# Substitutions in a minibinder against a Natrinema Hsp20 protein

The target is an Hsp20/alpha crystallin family protein from Natrinema.

Target sequence: MTPVPQYATWEEHRRALSQTAEEARSQHAVPRPAIEIINEPESITVSAQLPGFESDNIQIKSTDTMLTISATRDEYEGEGETLHSEWHSDVQRTIPLPVPTNPDKAEVTYESGILKITLPKEEGQQVTIPI

Starting binder sequence: GIVEIATIPIEVKDLDEVAKAIREVLEDNPSLNIILSIFDEDGVLISIWTIEREDGREYIQSYEIDPIKVGSTITMTFWGEVDDDDQ

Here is the predicted structure of the unmutated complex.
């Protein structure tokens, strides 16, 4: 006989918490981009969902352990009229990084509404001590 | 199943303390899948992280409901995935 767990499987638990966070964000919270971090042996890659922004309106600031992504939307300046808009114009996310990085060597792309930032990890130094 | 592996209250003097605490738990538990829930001082959920490990890589998804305020106290609860016993 296999006992039925009182808690959901990993995937069900993860999905339930993500749904709770998404519902809370959608009510009255300032919009926050969804973030994925891939931690690889020599680097991390941070991907942020930032659809609808121009690359010139995206700002990235980083220390060795903190990453801040800011973005603003341009105001409409065309000849049409704005009939209805509920867009939030600015987003900002500060992300503590799980490992120290070297932001001077960051590589950045923005394609199809995805901002991708690759940060090399800091290397430890090994010093040979002379006799 | 899923078990609580750490609950860490932090008085946030800067965000580097949060990054350090996350790093230490991840380093202490290098083979577990982890969910991190961050609560403000009123017990309200302000962020969720999911950490999945595969093939020497970590895949982290981070959801922010509210930003962490410098000068506030937060509670970080880490849950790890462990195998259920067959018996």
């Amino acid at each position: 006989m296999t006992p039925v767990p009182q808690y959901a499987t990993w995937e069900e638990h993860r999905r339930a918490l993500s749904q709770t966070a998404e519902e809370a964000r959608s009510q009255h919270a300032v919009p926050r981009p969804a973030i994925e971090i891939i931690n690889e042996p020599e680097s991390i890659t941070v991907s942020a969902q930032l659809p609808g922004f121009e690359s010139d309106n995206i700002q990235i600031k980083s220390t060795d352990t903190m990453l801040t992504i800011s973005a603003t939307r341009d105001e409409y300046e065309g000849e049409g009229e704005t009939l209805h808009s509920e867009w939030h114009s600015d987003v900002q996310r500060t992300i503590p990084l799980p490992v120290p990085t070297n932001p001077d060597k960051a590589e950045v792309t923005y394609e199809s509404g995805i901002l991708k930032i690759t940060l090399p990890k800091e290397e430890g130094q090994q010093v040979t001590i002379p006799i | 199943g899923i078990v609580e592996i750490a609950t860490i209250p932090i008085e946030v003097k800067d965000l580097d303390e949060v990054a350090k605490a996350i790093r230490e738990v991840l380093e202490d538990n290098p083979s577990l899948n982890i969910i991190l829930s961050i609560f403000d001082e009123d017990g309200v959920l302000i962020s969720i992280w999911t950490i999945e490990r595969e093939d020497g890589r970590e895949y982290i998804q981070s959801y922010e409901i509210d930003p962490i305020k410098v000068g506030s106290t937060i509670t970080m609860t880490f849950w790890g995935e462990v195998d259920d016993d067959d018996q």

All structures and binding outcomes here are computed predictions, and none has been measured in an experiment.

(1) With p.Ile34Ala, the binder is predicted to hold the target far less firmly than the starting design, which remains the baseline. Ile34, in binder strand 2, only grazes target Trp10, yet the mutant cannot be placed reliably on the target. So marginal a contact does not explain the loss.

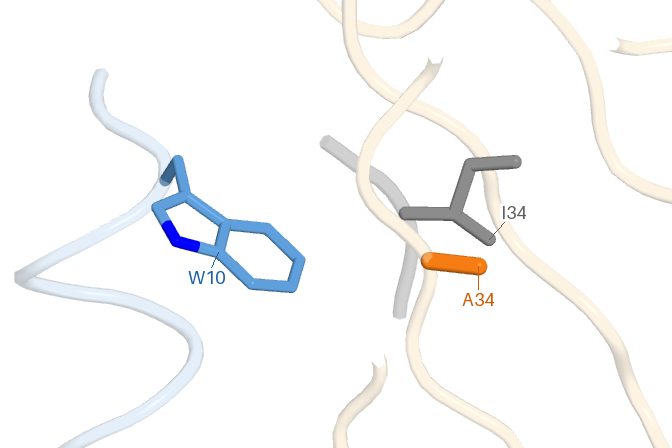
Binder p.Ile34Ala and target Trp10, with the old side chain gray, the new one orange and the target blue. The close-ups each come from a single predicted structure, whose polar contacts are dashed; the description keeps to bonds found in a majority of the models.

(2) As a result of p.Arg23Trp/p.Leu32Lys/p.Ile65Leu, predicted affinity increases. In binder helix 1, Arg23 lies against target Pro98 and Pro100, whereas Trp23 covers Pro96, Leu97 and Pro98. In the binder loops, position 32 has no persistent target contact before or after, and Leu65 meets target Ala21 and Ala24 as Ile65 does. A broad indole ring plausibly suits the nonpolar stretch, although its contribution is not isolated. All three substitutions enter the baseline.

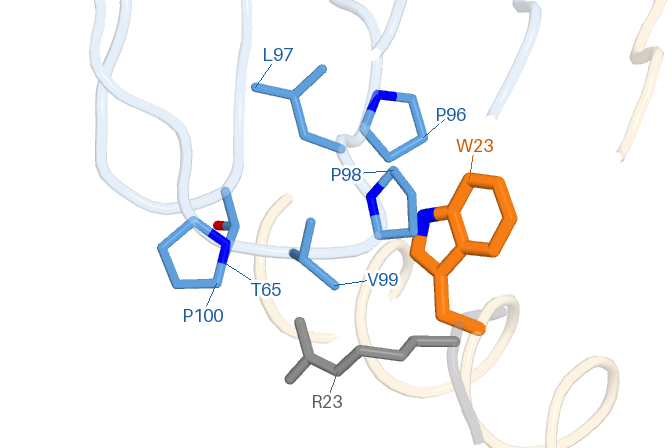
Binder p.Arg23Trp with target Thr65 and Pro96 through Pro100.

(3) With p.Ser37Glu/p.Thr50Ile, the binder is expected to bind more avidly. In strand 2, Glu37 rests against target Leu17, which Ser37 hardly reaches. In strand 3, Ile50 keeps threonine's contact with target Arg14 and adds Trp10. Fuller coverage of this target helix may explain the gain, through either substitution or both. The pair is carried forward.

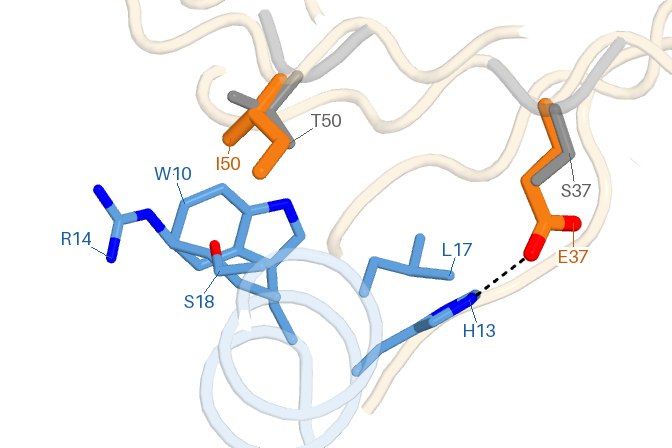
Binder p.Ser37Glu/p.Thr50Ile with target Trp10, Arg14 and Leu17.

(4) With p.Ile60Tyr, the modelled binder holds the target far less firmly. Ile60, in strand 4, both pairs its backbone with target Ile37 and packs against it. Tyr60 keeps the packing but loses the backbone hydrogen bond, while binder Trp23 loses target Leu97 and binder Gln61 loses target Glu36. The ring may be too bulky for close strand pairing. The baseline keeps Ile60.

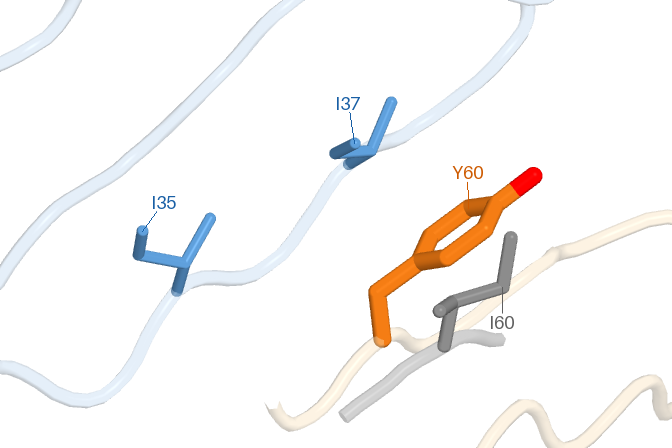
Binder p.Ile60Tyr with target Ile35 and Ile37.

(5) As a result of p.Glu58Pro, computed affinity decreases sharply. Glu58, in strand 4, pairs backbone to backbone with target Asn39 and makes a further hydrogen bond to it. The mutant yields no dependable binding arrangement. Proline has neither glutamate's carboxylate nor a backbone amide hydrogen, so disruption of these links is a plausible cause. The baseline is unchanged.

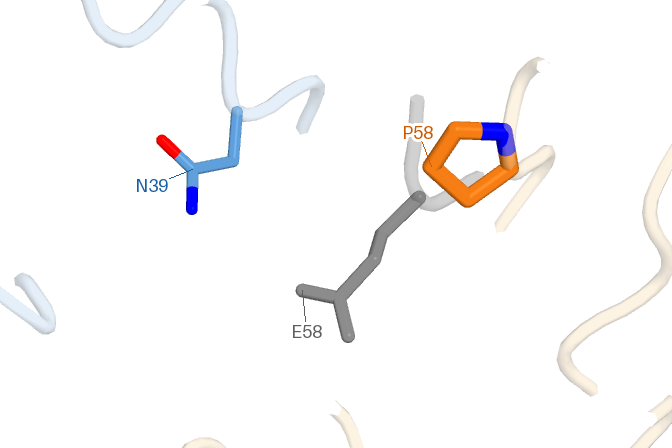
Binder p.Glu58Pro with target Asn39.

(6) With p.Glu58Asn, the binder is expected to bind far less avidly, and its position on the target is again uncertain. Asparagine has an ordinary backbone that could in principle pair with target Asn39. This suggests that glutamate's length or charge matters in its own right. Glu58 stays.

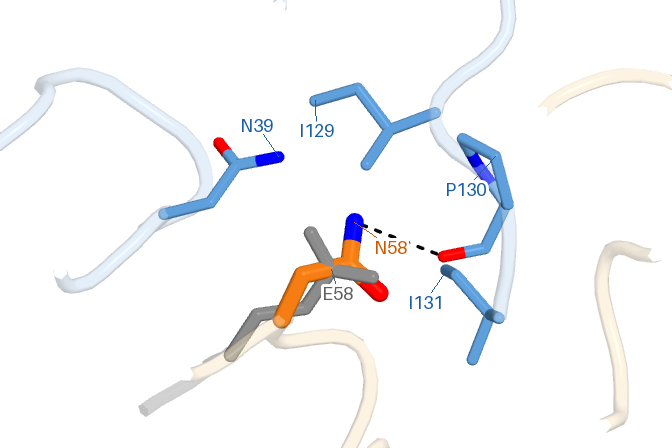
Binder p.Glu58Asn with target Asn39, Ile129, Pro130 and Ile131.

(7) With p.Ile2Ser/p.Glu37Tyr/p.Tyr63Asp, the predicted hold on the target is less firm. In strand 1, Ser2 retains target Trp10 and hydrogen-bonds to the Ala8 backbone, but gives up His13. Binder Tyr37 keeps target Leu17, adds Pro5 and hydrogen-bonds to His13. In strand 4, Asp63 trades packing against target Ala21 for a salt bridge with Arg25. Binder Leu65 also loses Ala21, and binder Gln61 loses target Glu36. The new polar links apparently do not repay the lost contacts, and the mutant is dropped.

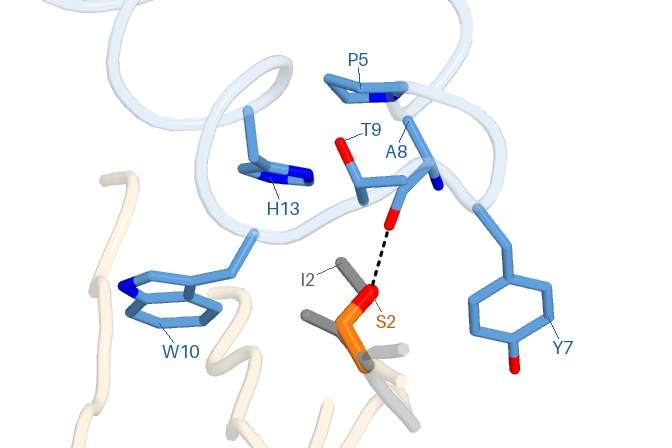
Binder p.Ile2Ser with target Ala8, Trp10 and His13.

(8) As a result of p.Ile2Leu/p.Glu52Phe/p.Arg57Phe, predicted affinity decreases greatly. In the baseline, Glu52 in strand 3 forms a salt bridge with target Arg14, and Arg57 in strand 4 forms one with target Glu40. The phenylalanines still touch these partners, and reach target Trp10 and Pro41 respectively, but cannot complement a charge. Binder Leu2 keeps target Trp10 and exchanges His13 for Thr9, while binder Ile35 and Gln61 lose target Leu17 and Glu36. The missing salt bridges are a likely cause, though not an isolated one. The baseline stands.

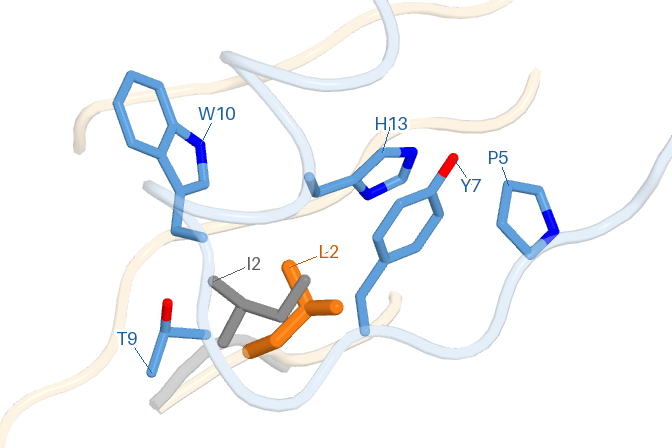
Binder p.Ile2Leu with target Thr9, Trp10 and His13.

(9) With p.Ile60Thr/p.Glu81Asp, the binder is expected to bind less avidly. Thr60 preserves backbone pairing with target Ile37 but no longer packs against it, and binder Glu58 loses a hydrogen bond to target Asn39. In strand 5, Asp81 touches target Trp10 as Glu81 does. The smaller, more polar residue at position 60 is thus the likelier cause. Neither substitution is kept.

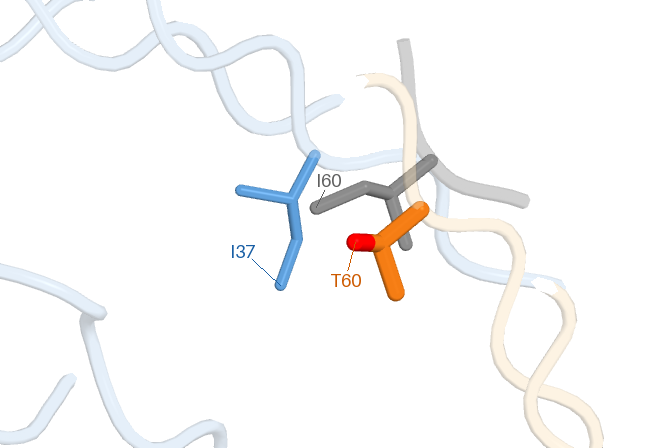
Binder p.Ile60Thr with target Ile37.

(10) With p.Ser62Gly/p.Glu64Arg, the modelled binder holds the target far less firmly. In strand 4 of the baseline, Ser62 pairs with the backbone of target Ile35 and hydrogen-bonds to target Arg93, while Glu64 forms salt bridges with target Arg32 and Arg93. The mutant has no reliable placement. Arg64 would face like charges and glycine could loosen the strand, but these possibilities are not separated. The baseline is retained.

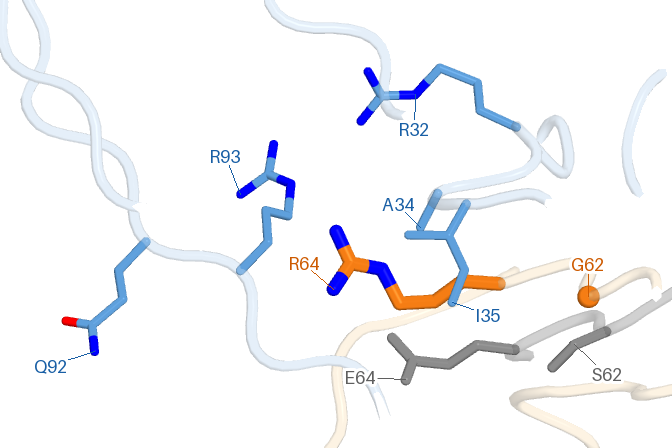
Binder p.Ser62Gly/p.Glu64Arg with target Arg32, Ile35 and Arg93.

(11) As a result of p.Gln61Thr/p.Leu65Asn, computed affinity decreases. Gln61, in strand 4, lies against target Glu36 and hydrogen-bonds to it, whereas the shorter Thr61 merely brushes target Ile35 and Glu36. Asn65 replaces leucine's packing against target Ala21 and Ala24 with glancing contacts to Ala24 and Arg32. Binder Trp79 also loses target His13. Reduced reach and nonpolar surface may both contribute, and the pair is discarded.

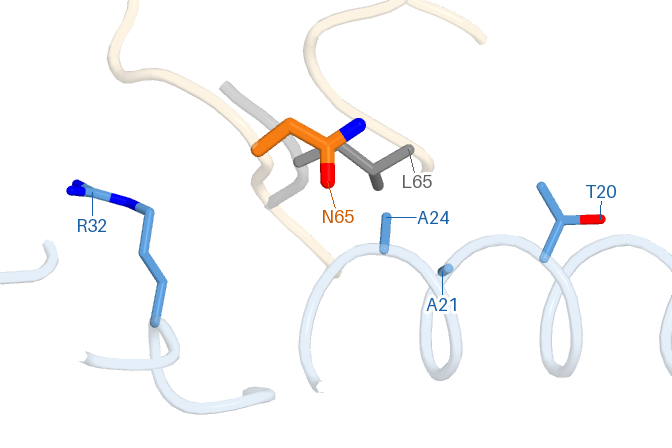
Binder p.Leu65Asn with target Ala21, Ala24 and Arg32.

(12) With p.Ile50Phe/p.Glu52Phe/p.Glu64Met, less avid binding is expected. Phe50 leaves target Trp10 and lies across Arg14, Leu17 and Ser18. Phe52 touches target Trp10 and Arg14, and Met64 touches target Arg93, but the salt bridges of both glutamates disappear. Binder Ala19 gains target Met66, binder Tyr59 takes over from Gln61 at target Glu36, and binder Ile35 loses target Leu17. Nonpolar contact seems a poor replacement for charge pairing at these arginines. The baseline is unchanged.

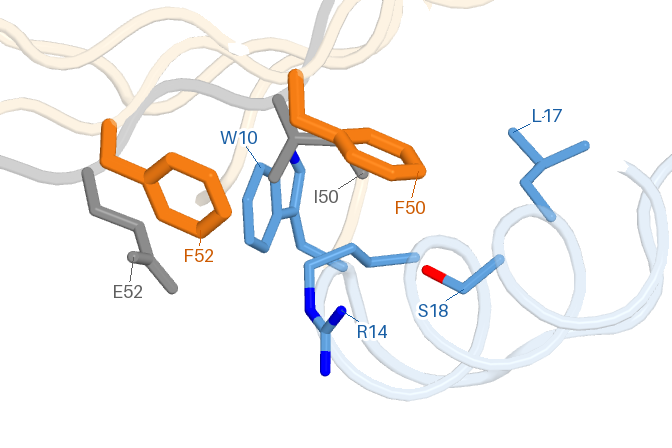
Binder p.Ile50Phe/p.Glu52Phe with target Trp10, Arg14, Leu17 and Ser18.

(13) With p.Ile34Ala, now made in the current baseline, the binder is predicted to hold the target more firmly. Ala34, like Ile34, only skims target Trp10, and the changes lie elsewhere. Binder Ile50, Tyr63 and Leu65 gain target Ser18, Ala34 and Arg25 respectively, while binder Glu37 and Glu81 lose target Leu17 and Trp10. The smaller side chain may let the binder settle differently. Given the large predicted loss in mutant 1, its effect evidently depends on the substitutions acquired since. It joins the baseline.

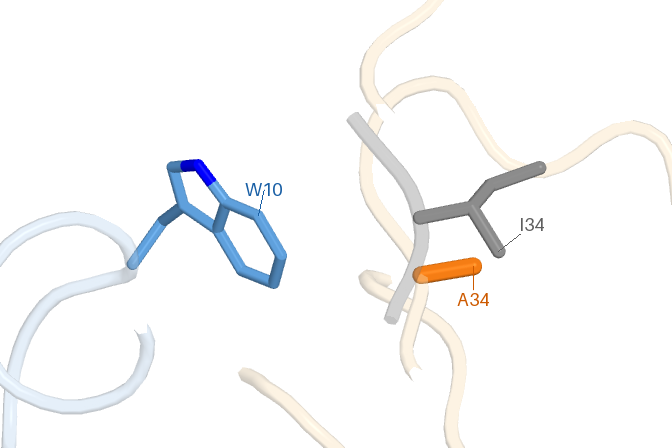
Binder p.Ile34Ala with target Trp10.

(14) As a result of p.Ile48Val, predicted affinity decreases. Ile48, in strand 3, sits against target Ala21, and Val48 touches both Ala21 and Leu17. Valine offers less nonpolar surface, but the contacts themselves do not explain the decline. Ile48 stays.

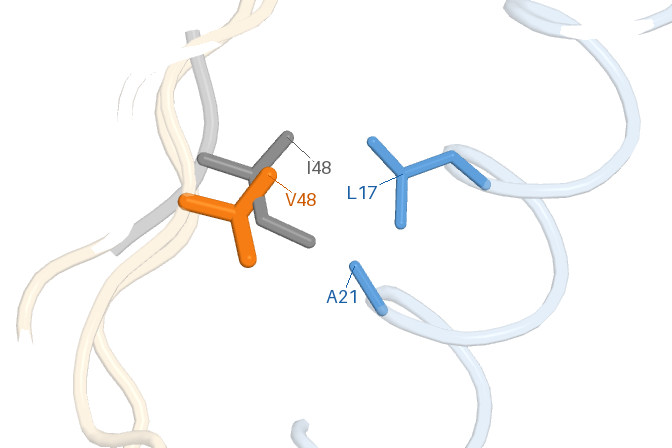
Binder p.Ile48Val with target Leu17 and Ala21.

(15) With p.Ser31Glu/p.Gln61Glu, the binder is expected to bind less avidly. Loop position 31 makes no lasting target contact in either form. Glu61 abandons target Glu36, perhaps through charge repulsion, for a salt bridge with target Arg14 and a hydrogen bond to Ser18. Hydrogen bonds between binder Trp23 and the target Pro96 backbone, and between binder Glu52 and target Trp10, are also lost. The mutant is set aside.

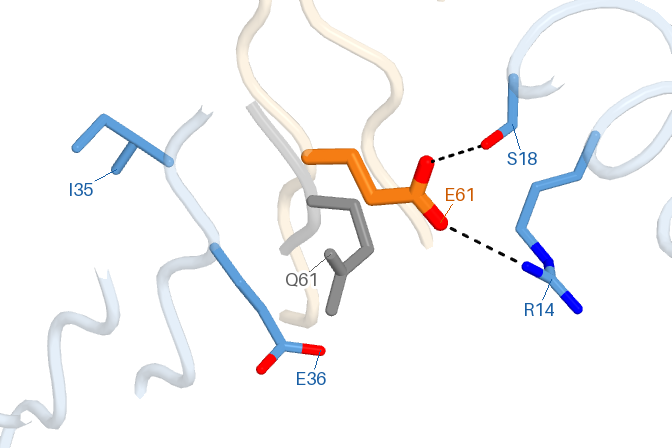
Binder p.Gln61Glu with target Arg14, Ser18 and Glu36.

(16) With p.Ile60Ala, the modelled binder holds the target less firmly. Ala60 keeps the backbone hydrogen bond with target Ile37 but loses the side-chain packing. Together with the threonine and tyrosine mutants, this suggests that the site suits a medium-sized aliphatic residue. Ile60 is retained.

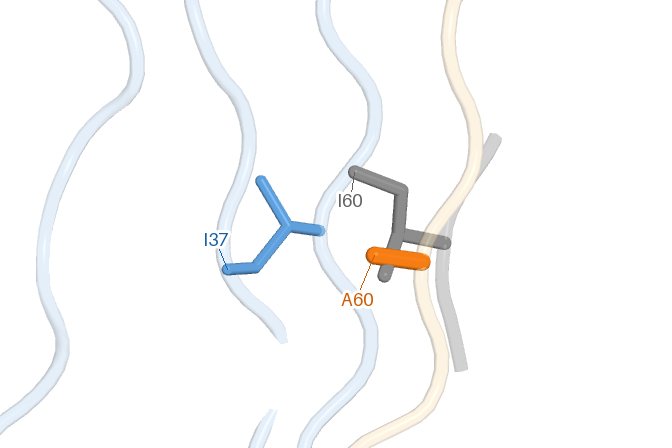
Binder p.Ile60Ala with target Ile37.

The best design is mutant 13, which carries p.Arg23Trp/p.Leu32Lys/p.Ile34Ala/p.Ser37Glu/p.Thr50Ile/p.Ile65Leu. Its predicted binding is far better than that of the starting design, and its interface is modelled with confidence.

Final binder sequence: GIVEIATIPIEVKDLDEVAKAIWEVLEDNPSKNAILEIFDEDGVLISIWIIEREDGREYIQSYELDPIKVGSTITMTFWGEVDDDDQ

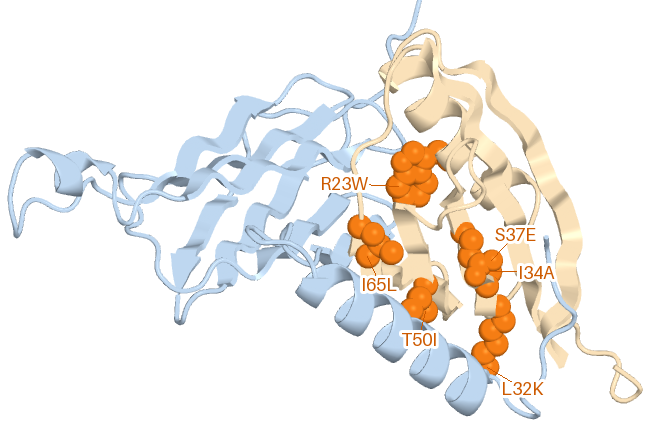
The whole final complex, with the target pale blue, the binder pale orange and side chains that differ from the start as orange spheres.

The predictions favor a binder strand that pairs with the target strand, joining binder Glu58, Ile60 and Ser62 to target Asn39, Ile37 and Ile35. Side chains appear to matter along it, with glutamate preferred at position 58, isoleucine at 60 and neutral glutamine at 61, beside target Glu36. Complementary charges are favored nearby: binder Arg57 against target Glu40, Glu64 against target Arg32 and Arg93, and Glu52 against target Arg14.

Nonpolar packing completes the predicted interface. Binder Ile2, Ile35, Ile48, Ile50, Tyr63 and Leu65 cover the target helix from Trp10 to Arg25, and binder Trp23 covers target Pro96 to Pro98. The predictions disfavor proline or asparagine at position 58, small or aromatic residues at 60 and valine at 48. On the evidence of combined substitutions, they also disfavor removing or reversing the paired charges and placing small polar residues at 2, 63 or 65. Alanine at binder position 34 is favored only in the improved background.